# An antibody Fv against Enterocin A Immunity

An arginine follows a pair of prolines in a loop of Enterocin A Immunity, a protein from Enterococcaceae. It marks one side of a site that also takes in aromatic residues and neighboring helices.

Target sequence: MKDIKILKTQYQILLDNLIHYGDKSNIPQIQTIKYILNLLDSNPDMTQIKTMNESLYPPRGGLGEFYVWDDDYDKRIDLNEPIDKAKSITWEILMKD

Starting antibody Fv: VH: QVQLQQPGAELVKPGASVKLSCKASGYTSPKHEIHWVKQRPGRGLEWIGRIAQNGFNYKYNEKFKSKATLTVDKPSSTAYMQLSSLTSEDSAVYYCARDGSNKHYGMGYWGQGTTLTVSS VL: QAVVTQESALTTSPGETVTLTCRSSTGAITTSHNVNWVQEKPDHLFTGLIGGISNRIPGVPARFSGSLIGDKAALTITGAQTEDEAIYFCALEIGFHWVFGGGTKLTVL

Modelled complex:
């Protein structure tokens, strides 16, 4: 219950940043996150969501290569902090034993 | 004290794959990044890519995207680089390097390197 | 593709101050760039010295300092010692990628 609220918040952060800063190569991740958010609003299958979360991180591309570039190093760190945090929080909730 | 442990040498045949390891010890954080660097005599240093120790933040030098695959085993704090379709051009010393701080300043701590020899 | 350029070789003496430079083909290096300085000693011994522009890696002797000089990043060794004889690489972060310079061979005589 609390985990579902946290997951919805963090996936929304990822989605908003992907829409704002992403490119065509991120369309599959955007579609997957939208589908995860719909599942979380209903009777979610957490095993299905775990599998979908894993699919966001292929060995190349995907969410793992999604960073926001800025020439200003300090601003770049600030822009990426919520993205990195959202990746970590969603992973910890879904991949815990 | 931070240490990065790499095997000293690997001998492999052309066309094969190899998986090079980099085990971090001492203080670690999920946000620390492991960088991989190639050194050949007379060719200087080439940056291959980076991966966070949480396993899901990574980037590759375009030159190496079809050659190298970076992964992390979180429980063992071990980063891996798999090199595929090996040729003699892949013979080199391969280093892993970690951030000197949580601010991602780059390659502060270095492993001793793995000498890869690709030979028939 | 960016090219990072360093002096090929420099010679100094114990106690002297020496400055190594690092230039980018993409333009001036500024305070918003991330530059690393790395020392290579014999038997492939690599040690990170400086991160960012001027942030000394923990444990690195205070005689090593990083700065900007005009359009270039600089590594200054204040009071060089014989053990500072090594090859010094700079690396510049561009778009989450790193580009190494060719390295400067420092001789301390």
């Amino acid at each position: 219950m609390k985990d579902i609220k946290i997951l919805k918040t963090q996936y929304q952060i990822l989605l908003d940043n992907l829409i704002h800063y992403g490119d065509k190569s991120n369309i599959p991740q955007i579609q997957t996150i939208k589908y995860i958010l719909n599942l979380l609003d209903s009777n979610p299958d957490m095993t299905q969501i775990k599998t979908m979360n894993e699919s966001l991180y292929p060995p190349r591309g995907g969410l793992g290569e999604f960073y926001v570039w800025d020439d200003d190093y300090d601003k770049r760190i600030d822009l990426n902090e919520p993205i990195d945090k959202a990746k970590s929080i969603t992973w910890e909730i879904l991949m815990k034993d | 004290q931070v240490q990065l442990q790499q095997p000293g040498a690997e001998l492999v045949k052309p066309g094969a794959s190899v998986k090079l390891s980099c085990k971090a010890s001492g203080y670690t954080s999920p946000k620390h990044e492991i960088h991989w660097v190639k050194q050949r005599p007379g060719r200087g240093l080439e940056w291959i890519g980076r991966i966070a120790q949480n396993g899901f933040n990574y980037k590759y030098n375009e030159k190496f995207k079809s050659k190298a695959t970076l992964t992390v085993d979180k429980p063992s704090s071990t980063a891996y680089m798999q090199l595929s379709s090996l040729t003699s051009e892949d013979s080199a010393v391969y280093y892993c390097a970690r951030d000197g701080s949580n601010k991602h300043y780059g390659m502060g701590y270095w492993g001793q390197g793995t000498t890869l020899t690709v030979s028939s | 593709q960016a090219v990072v350029t360093q002096e090929s070789a420099l010679t100094t003496s114990p106690g002297e101050t020496v400055t190594l430079t690092c230039r980018s083909s993409t333009g001036a290096i500024t305070t918003s760039h991330n530059v690393n300085w790395v020392q290579e000693k014999p038997d492939h011994l690599f040690t990170g010295l400086i991160g960012g522009i001027s942030n000394r890696i923990p444990g690195v002797p205070a005689r090593f300092s990083g700065s900007l000089i005009g359009d270039k990043a600089a590594l200054t060794i204040t009071g060089a010692q014989t053990e500072d004889e090594a090859i010094y690489f700079c690396a510049l972060e561009i778009g989450f990628h790193w580009v190494f310079g060719g390295g400067t061979k420092l001789t301390v005589l």

Residues are numbered sequentially along each chain, not by an antibody scheme. All structures and binding effects here come from computation, and none has been measured. Each variant is built on, and compared with, the best design so far, called the incumbent.

## CDR-H2 and the light-chain loops

Heavy-chain Phe56 to Trp, in CDR-H2, leaves predicted binding about unchanged. Phenylalanine rests against target Tyr57, Lys87, Ser88 and Trp91. The larger indole keeps these neighbors and reaches target Gly64, but the extra surface brings no evident benefit, so phenylalanine stays.

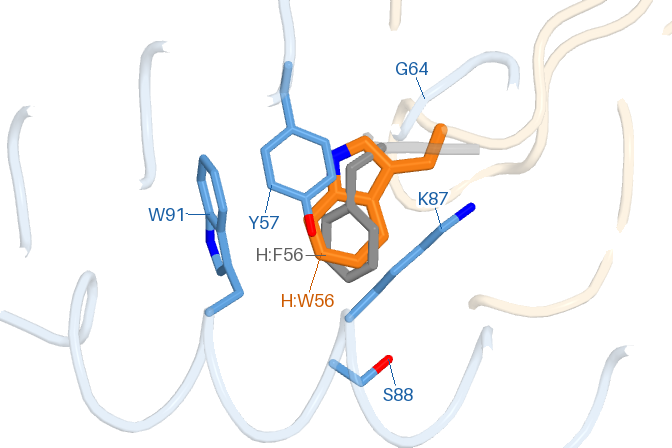
Heavy-chain Phe56 to Trp, with the old side chain gray, the new one orange, and target residues including Tyr57, Lys87 and Trp91 blue. In every panel, a dashed line is a polar contact in that particular model; a bond that most other predictions lack is treated as absent in the text.

With light-chain Glu93 to Met and Phe96 to Leu, both in CDR-L3, predicted binding is weaker. In the incumbent, Glu93 forms a salt bridge with target Arg76, and Phe96 lies against target Tyr67, Val68, Trp69 and Arg76. Methionine cannot supply that charge pairing, but the variant has no reliable modelled pose, and neither mutation can be blamed alone.

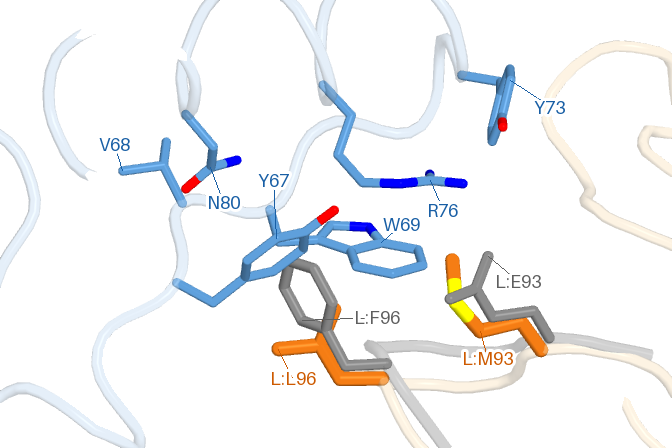
Light-chain Glu93 to Met and Phe96 to Leu near target Tyr67, Trp69 and Arg76.

Light-chain Asn34 to Tyr, in CDR-L1, makes little difference to predicted affinity. Both side chains contact target Tyr73. Heavy-chain Asn102 also comes to touch that ring, while heavy-chain His104 loses its backbone hydrogen bond to it, perhaps an even trade. The starting design remains the incumbent.

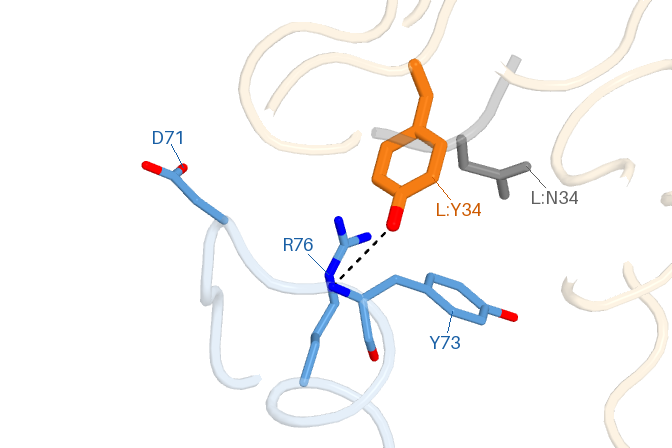
Light-chain Asn34 to Tyr beside target Asp71, Tyr73 and Arg76.

## The CDR-H2 strand and the CDR3 loops

Pairing heavy-chain Asn57 to Asp in CDR-H2 with His104 to Tyr in CDR-H3 is computed to be unfavorable. Asn57 contacts target Tyr67 and hydrogen-bonds to target Lys87, while the His104 backbone bonds to target Tyr73. Aspartate might suit the lysine yet be repelled by nearby target Asp84. With two mutations and no dependable pose, the cause stays open.

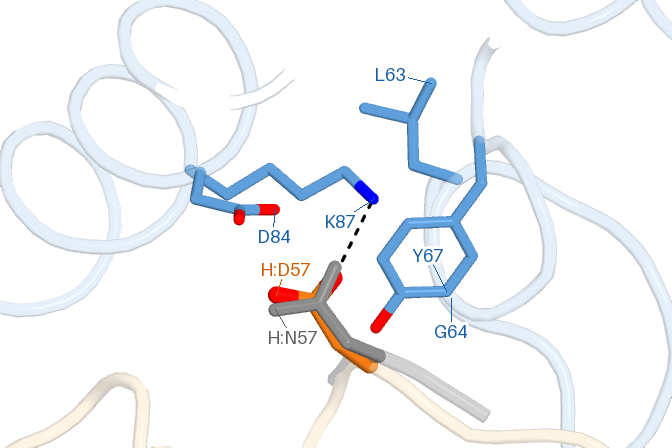
Heavy-chain Asn57 to Asp near target Tyr67, Asp84 and Lys87.

Heavy-chain Tyr58 to Phe, in CDR-H2, improves predicted binding. Removing the hydroxyl gives up a hydrogen bond to the backbone of target Pro58, and a backbone bond to target Tyr67 also goes. The ring still sits against target Pro59, Gly64 and Glu65, now touches Arg60, and the main-chain bond to Gly64 persists. Ring packing appears sufficient here without the hydroxyl. This variant becomes the incumbent.

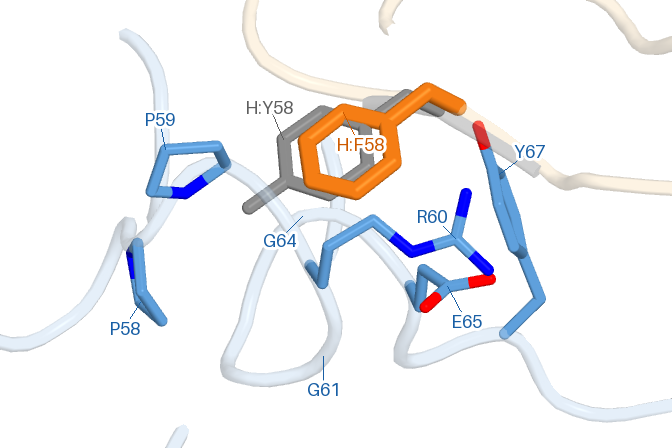
Heavy-chain Tyr58 to Phe among target Pro58, Pro59, Arg60, Gly64 and Glu65.

Predicted affinity is lower for heavy-chain His104 to Phe together with light-chain Gly95 to Ile, in CDR-L3. Isoleucine turns a glancing approach to target Trp69 into real packing, but Phe104 loses the backbone bond to target Tyr73 and finds no stable partner. Replacing glycine may also restrict the loop, though the two effects cannot be separated.

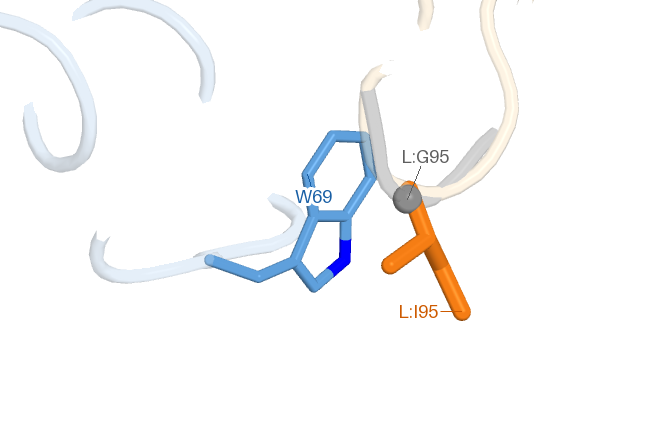
Light-chain Gly95 to Ile next to target Trp69.

Heavy-chain Phe58 to His with light-chain Glu93 to Tyr makes predicted binding much weaker. A smaller, polar ring replaces the one lying on target Pro59 and Gly64, and the carboxylate that pairs with target Arg76 disappears. Either could matter, and the model settles on no trustworthy arrangement to tell them apart.

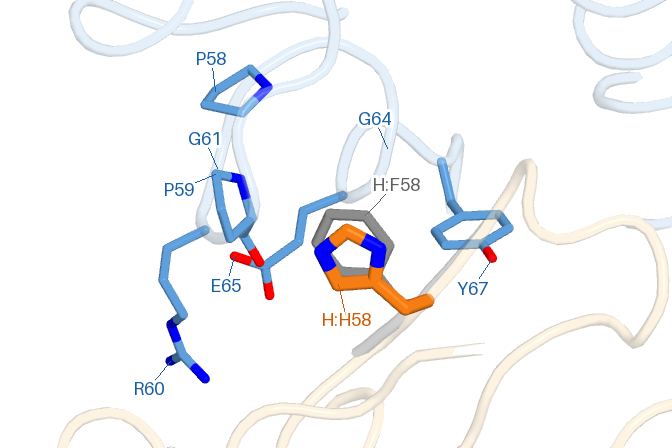
Heavy-chain Phe58 to His, laid onto the earlier design's pose, near target Pro59, Gly64 and Glu65.

## The heavy chain around target Lys87 and Tyr73

Heavy-chain Phe56 to Leu greatly improves predicted binding. Leucine keeps contact with target Tyr57 and Trp91 and exchanges Ser88 for Lys87, while heavy-chain Lys74 gains a salt bridge with target Glu92. Since tryptophan was neutral here, a compact aliphatic group may fit against the helix better than either ring. Leu56 is carried forward.

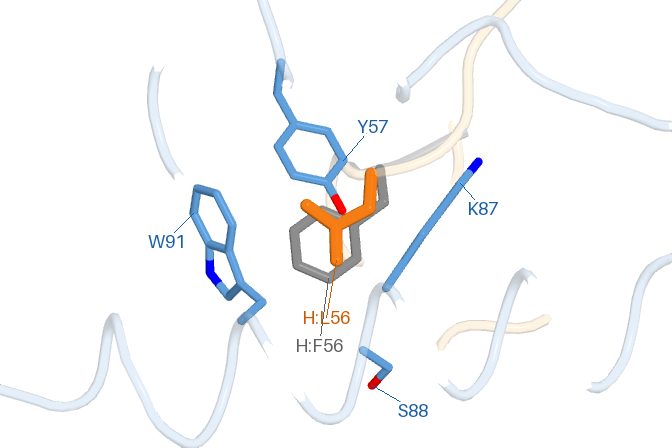
Heavy-chain Phe56 to Leu beside target Tyr57, Lys87, Ser88 and Trp91.

After heavy-chain Asn57 to Phe, the design is far less likely to bind, by the model. The ring still touches target Tyr67 but cannot make the amide's hydrogen bond to target Lys87. The new Lys74 salt bridge is lost, as is the backbone bond from heavy-chain Lys103 to target Tyr73. Heavy-chain Leu56 gains a backbone bond to Lys87 and Tyr105 reaches target Ile77, apparently without compensating. A small polar residue seems better suited to this charged patch.

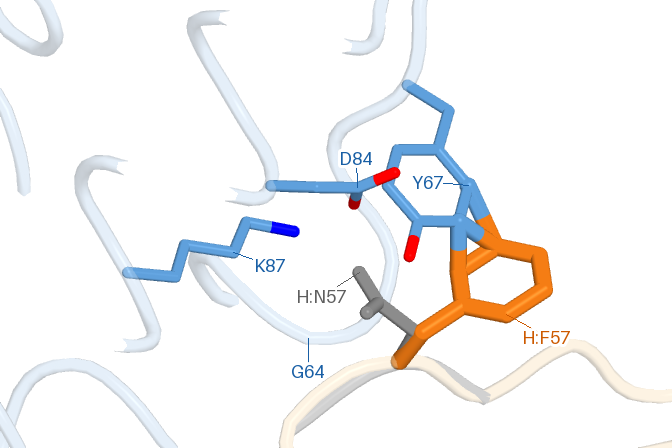
Heavy-chain Asn57 to Phe near target Tyr67, Asp84 and Lys87.

For heavy-chain His104 to Ile, predicted binding is essentially unchanged. Histidine only grazes target Tyr73 in this incumbent, whereas isoleucine packs against it. That gain may be offset by losing the Lys103 backbone bond and the salt bridge between light-chain Glu93 and target Arg76. Histidine is retained.

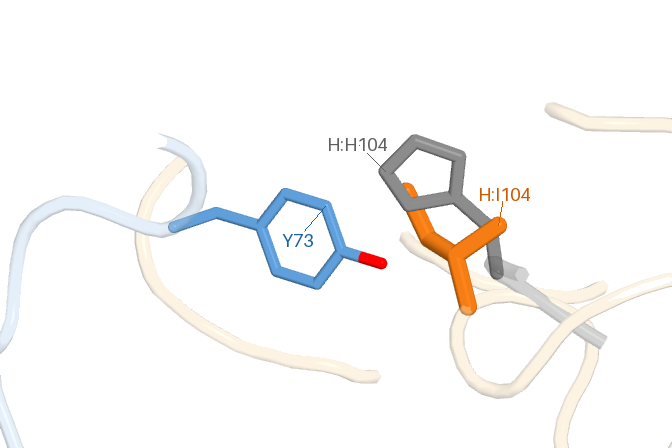
Heavy-chain His104 to Ile beside target Tyr73.

Heavy-chain Asn57 to Arg combined with Phe58 to Ile reduces predicted binding. Arginine trades the hydrogen bond to target Lys87 for a salt bridge with target Asp84, placing positive charge near the lysine. Isoleucine preserves the backbone bonds but no longer reaches target Pro59. Either change could outweigh the new ion pair.

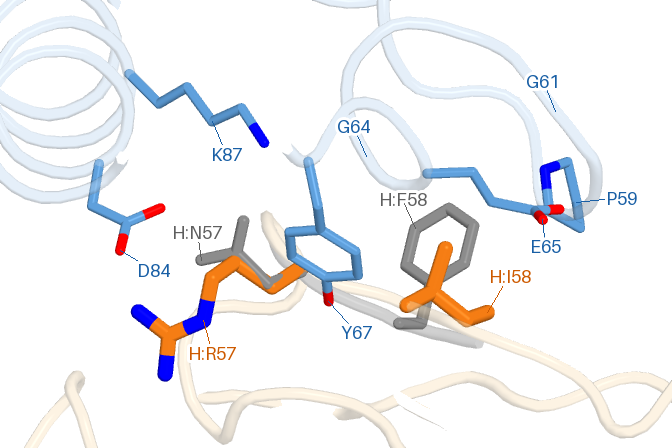
Heavy-chain Asn57 to Arg and Phe58 to Ile near target Pro59, Gly64, Asp84 and Lys87.

## Along the target's loops

With heavy-chain Phe58 to Tyr and light-chain Ser32 to Gly, in CDR-L1, predicted affinity is higher. The restored hydroxyl bonds to the backbone of target Pro58 again. Glycine surrenders serine's hydrogen bond to the backbone of target Asp71 and only skims that region. Phenylalanine was preferred earlier, so the gain may reflect glycine's flexibility or the changed context with Leu56. Both mutations enter the incumbent.

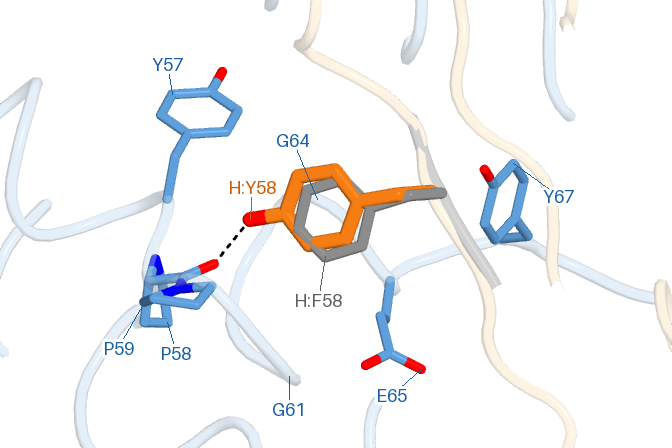
Heavy-chain Phe58 to Tyr among target Pro58, Pro59, Gly64 and Glu65.

Light-chain His33 to Ser in CDR-L1, with Phe96 to Ala, is computed to be favorable. Position 33 hardly meets target Asp71 either way. Alanine keeps only target Tyr67 from the ring's broad footprint. Heavy-chain Asn57 and Tyr58 lose contacts with Tyr67, while heavy-chain framework Tyr60 gains a backbone bond to target Glu65. Less bulk may let the Fv settle differently, but the contacts do not clearly explain the gain. The pair is kept.

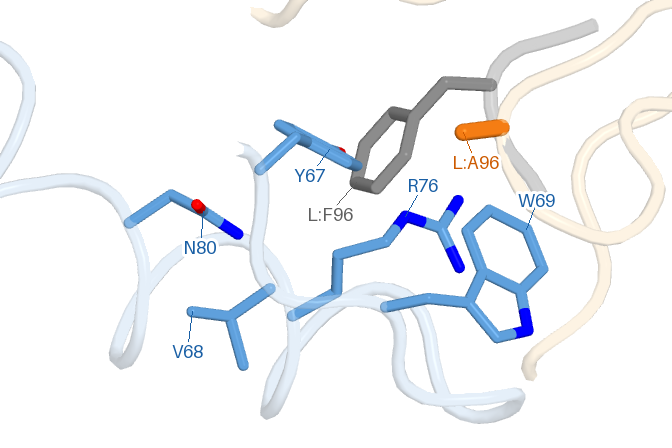
Light-chain Phe96 to Ala near target Tyr67, Val68, Trp69 and Arg76.

Predicted binding is weaker when heavy-chain Tyr58 to Arg is introduced. Arginine keeps the main-chain bond to target Gly64 and shifts its side-chain hydrogen bond from target Pro58 to Pro59, but loses the ring's packing against Arg60, Gly64 and Glu65. Heavy-chain Tyr60 also loses contact with Arg60 and its backbone bond to Glu65. A flexible, charged chain seems a poor substitute for a flat ring, even though heavy-chain Asn57 gains a bond to target Asp84.

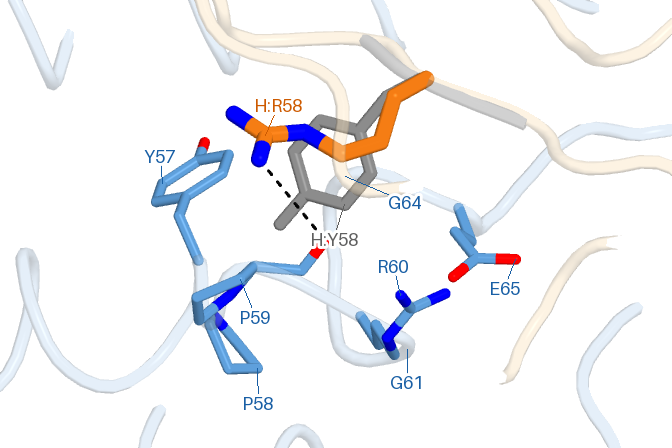
Heavy-chain Tyr58 to Arg among target Pro58, Pro59, Arg60 and Glu65.

Light-chain Ala96 to Gly leaves predicted affinity about where it was. Without the methyl group, the residue merely brushes target Tyr67 and Trp69, suggesting that alanine's packing contributes little. Alanine stays.

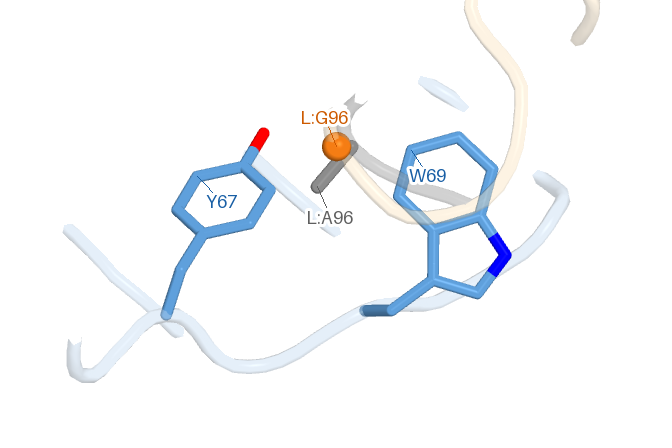
Light-chain Ala96 to Gly near target Tyr67 and Trp69.

## The whole interface

The best design carries heavy-chain Phe56 to Leu and light-chain Ser32 to Gly, His33 to Ser and Phe96 to Ala, with heavy-chain position 58 back at tyrosine. Its predicted binding is much stronger than at the start, and its interface is modelled with confidence.

Best design: VH: QVQLQQPGAELVKPGASVKLSCKASGYTSPKHEIHWVKQRPGRGLEWIGRIAQNGLNYKYNEKFKSKATLTVDKPSSTAYMQLSSLTSEDSAVYYCARDGSNKHYGMGYWGQGTTLTVSS VL: QAVVTQESALTTSPGETVTLTCRSSTGAITTGSNVNWVQEKPDHLFTGLIGGISNRIPGVPARFSGSLIGDKAALTITGAQTEDEAIYFCALEIGAHWVFGGGTKLTVL

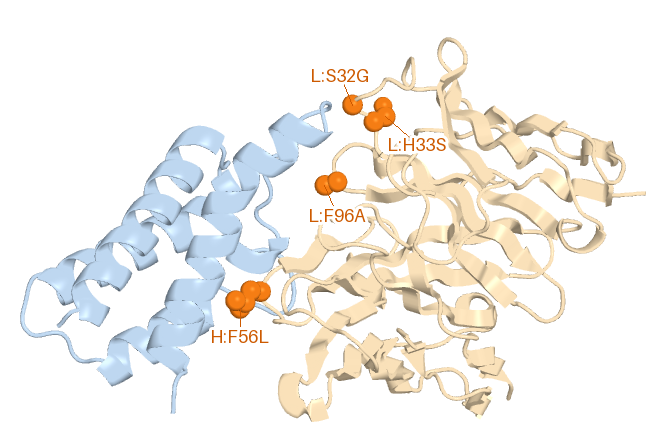
The whole final complex, with the target pale blue, the binder pale orange, and side chains that differ from the start as orange spheres.

The predictions favor an interface centered on CDR-H2: leucine at heavy-chain 56 against target Tyr57 and Trp91, asparagine at 57 bonding to target Lys87, and tyrosine or phenylalanine at 58 along target Gly64 and Glu65. Heavy-chain framework residues Tyr60, Lys65, Ala68 and Thr69 surround target Arg60, and Lys103 and Tyr105 engage target Tyr73, though none of these is varied.

On the light chain, the predictions favor small residues at 32, 33 and 96, with the caveat that each arrived in a paired change. Glu93, facing target Arg76, looks worth keeping, although it is only ever replaced alongside another mutation. The clearest changes to avoid are phenylalanine at heavy-chain 57 and arginine at 58, while adding aromatic bulk at heavy-chain 56 or light-chain 34 brings no predicted gain.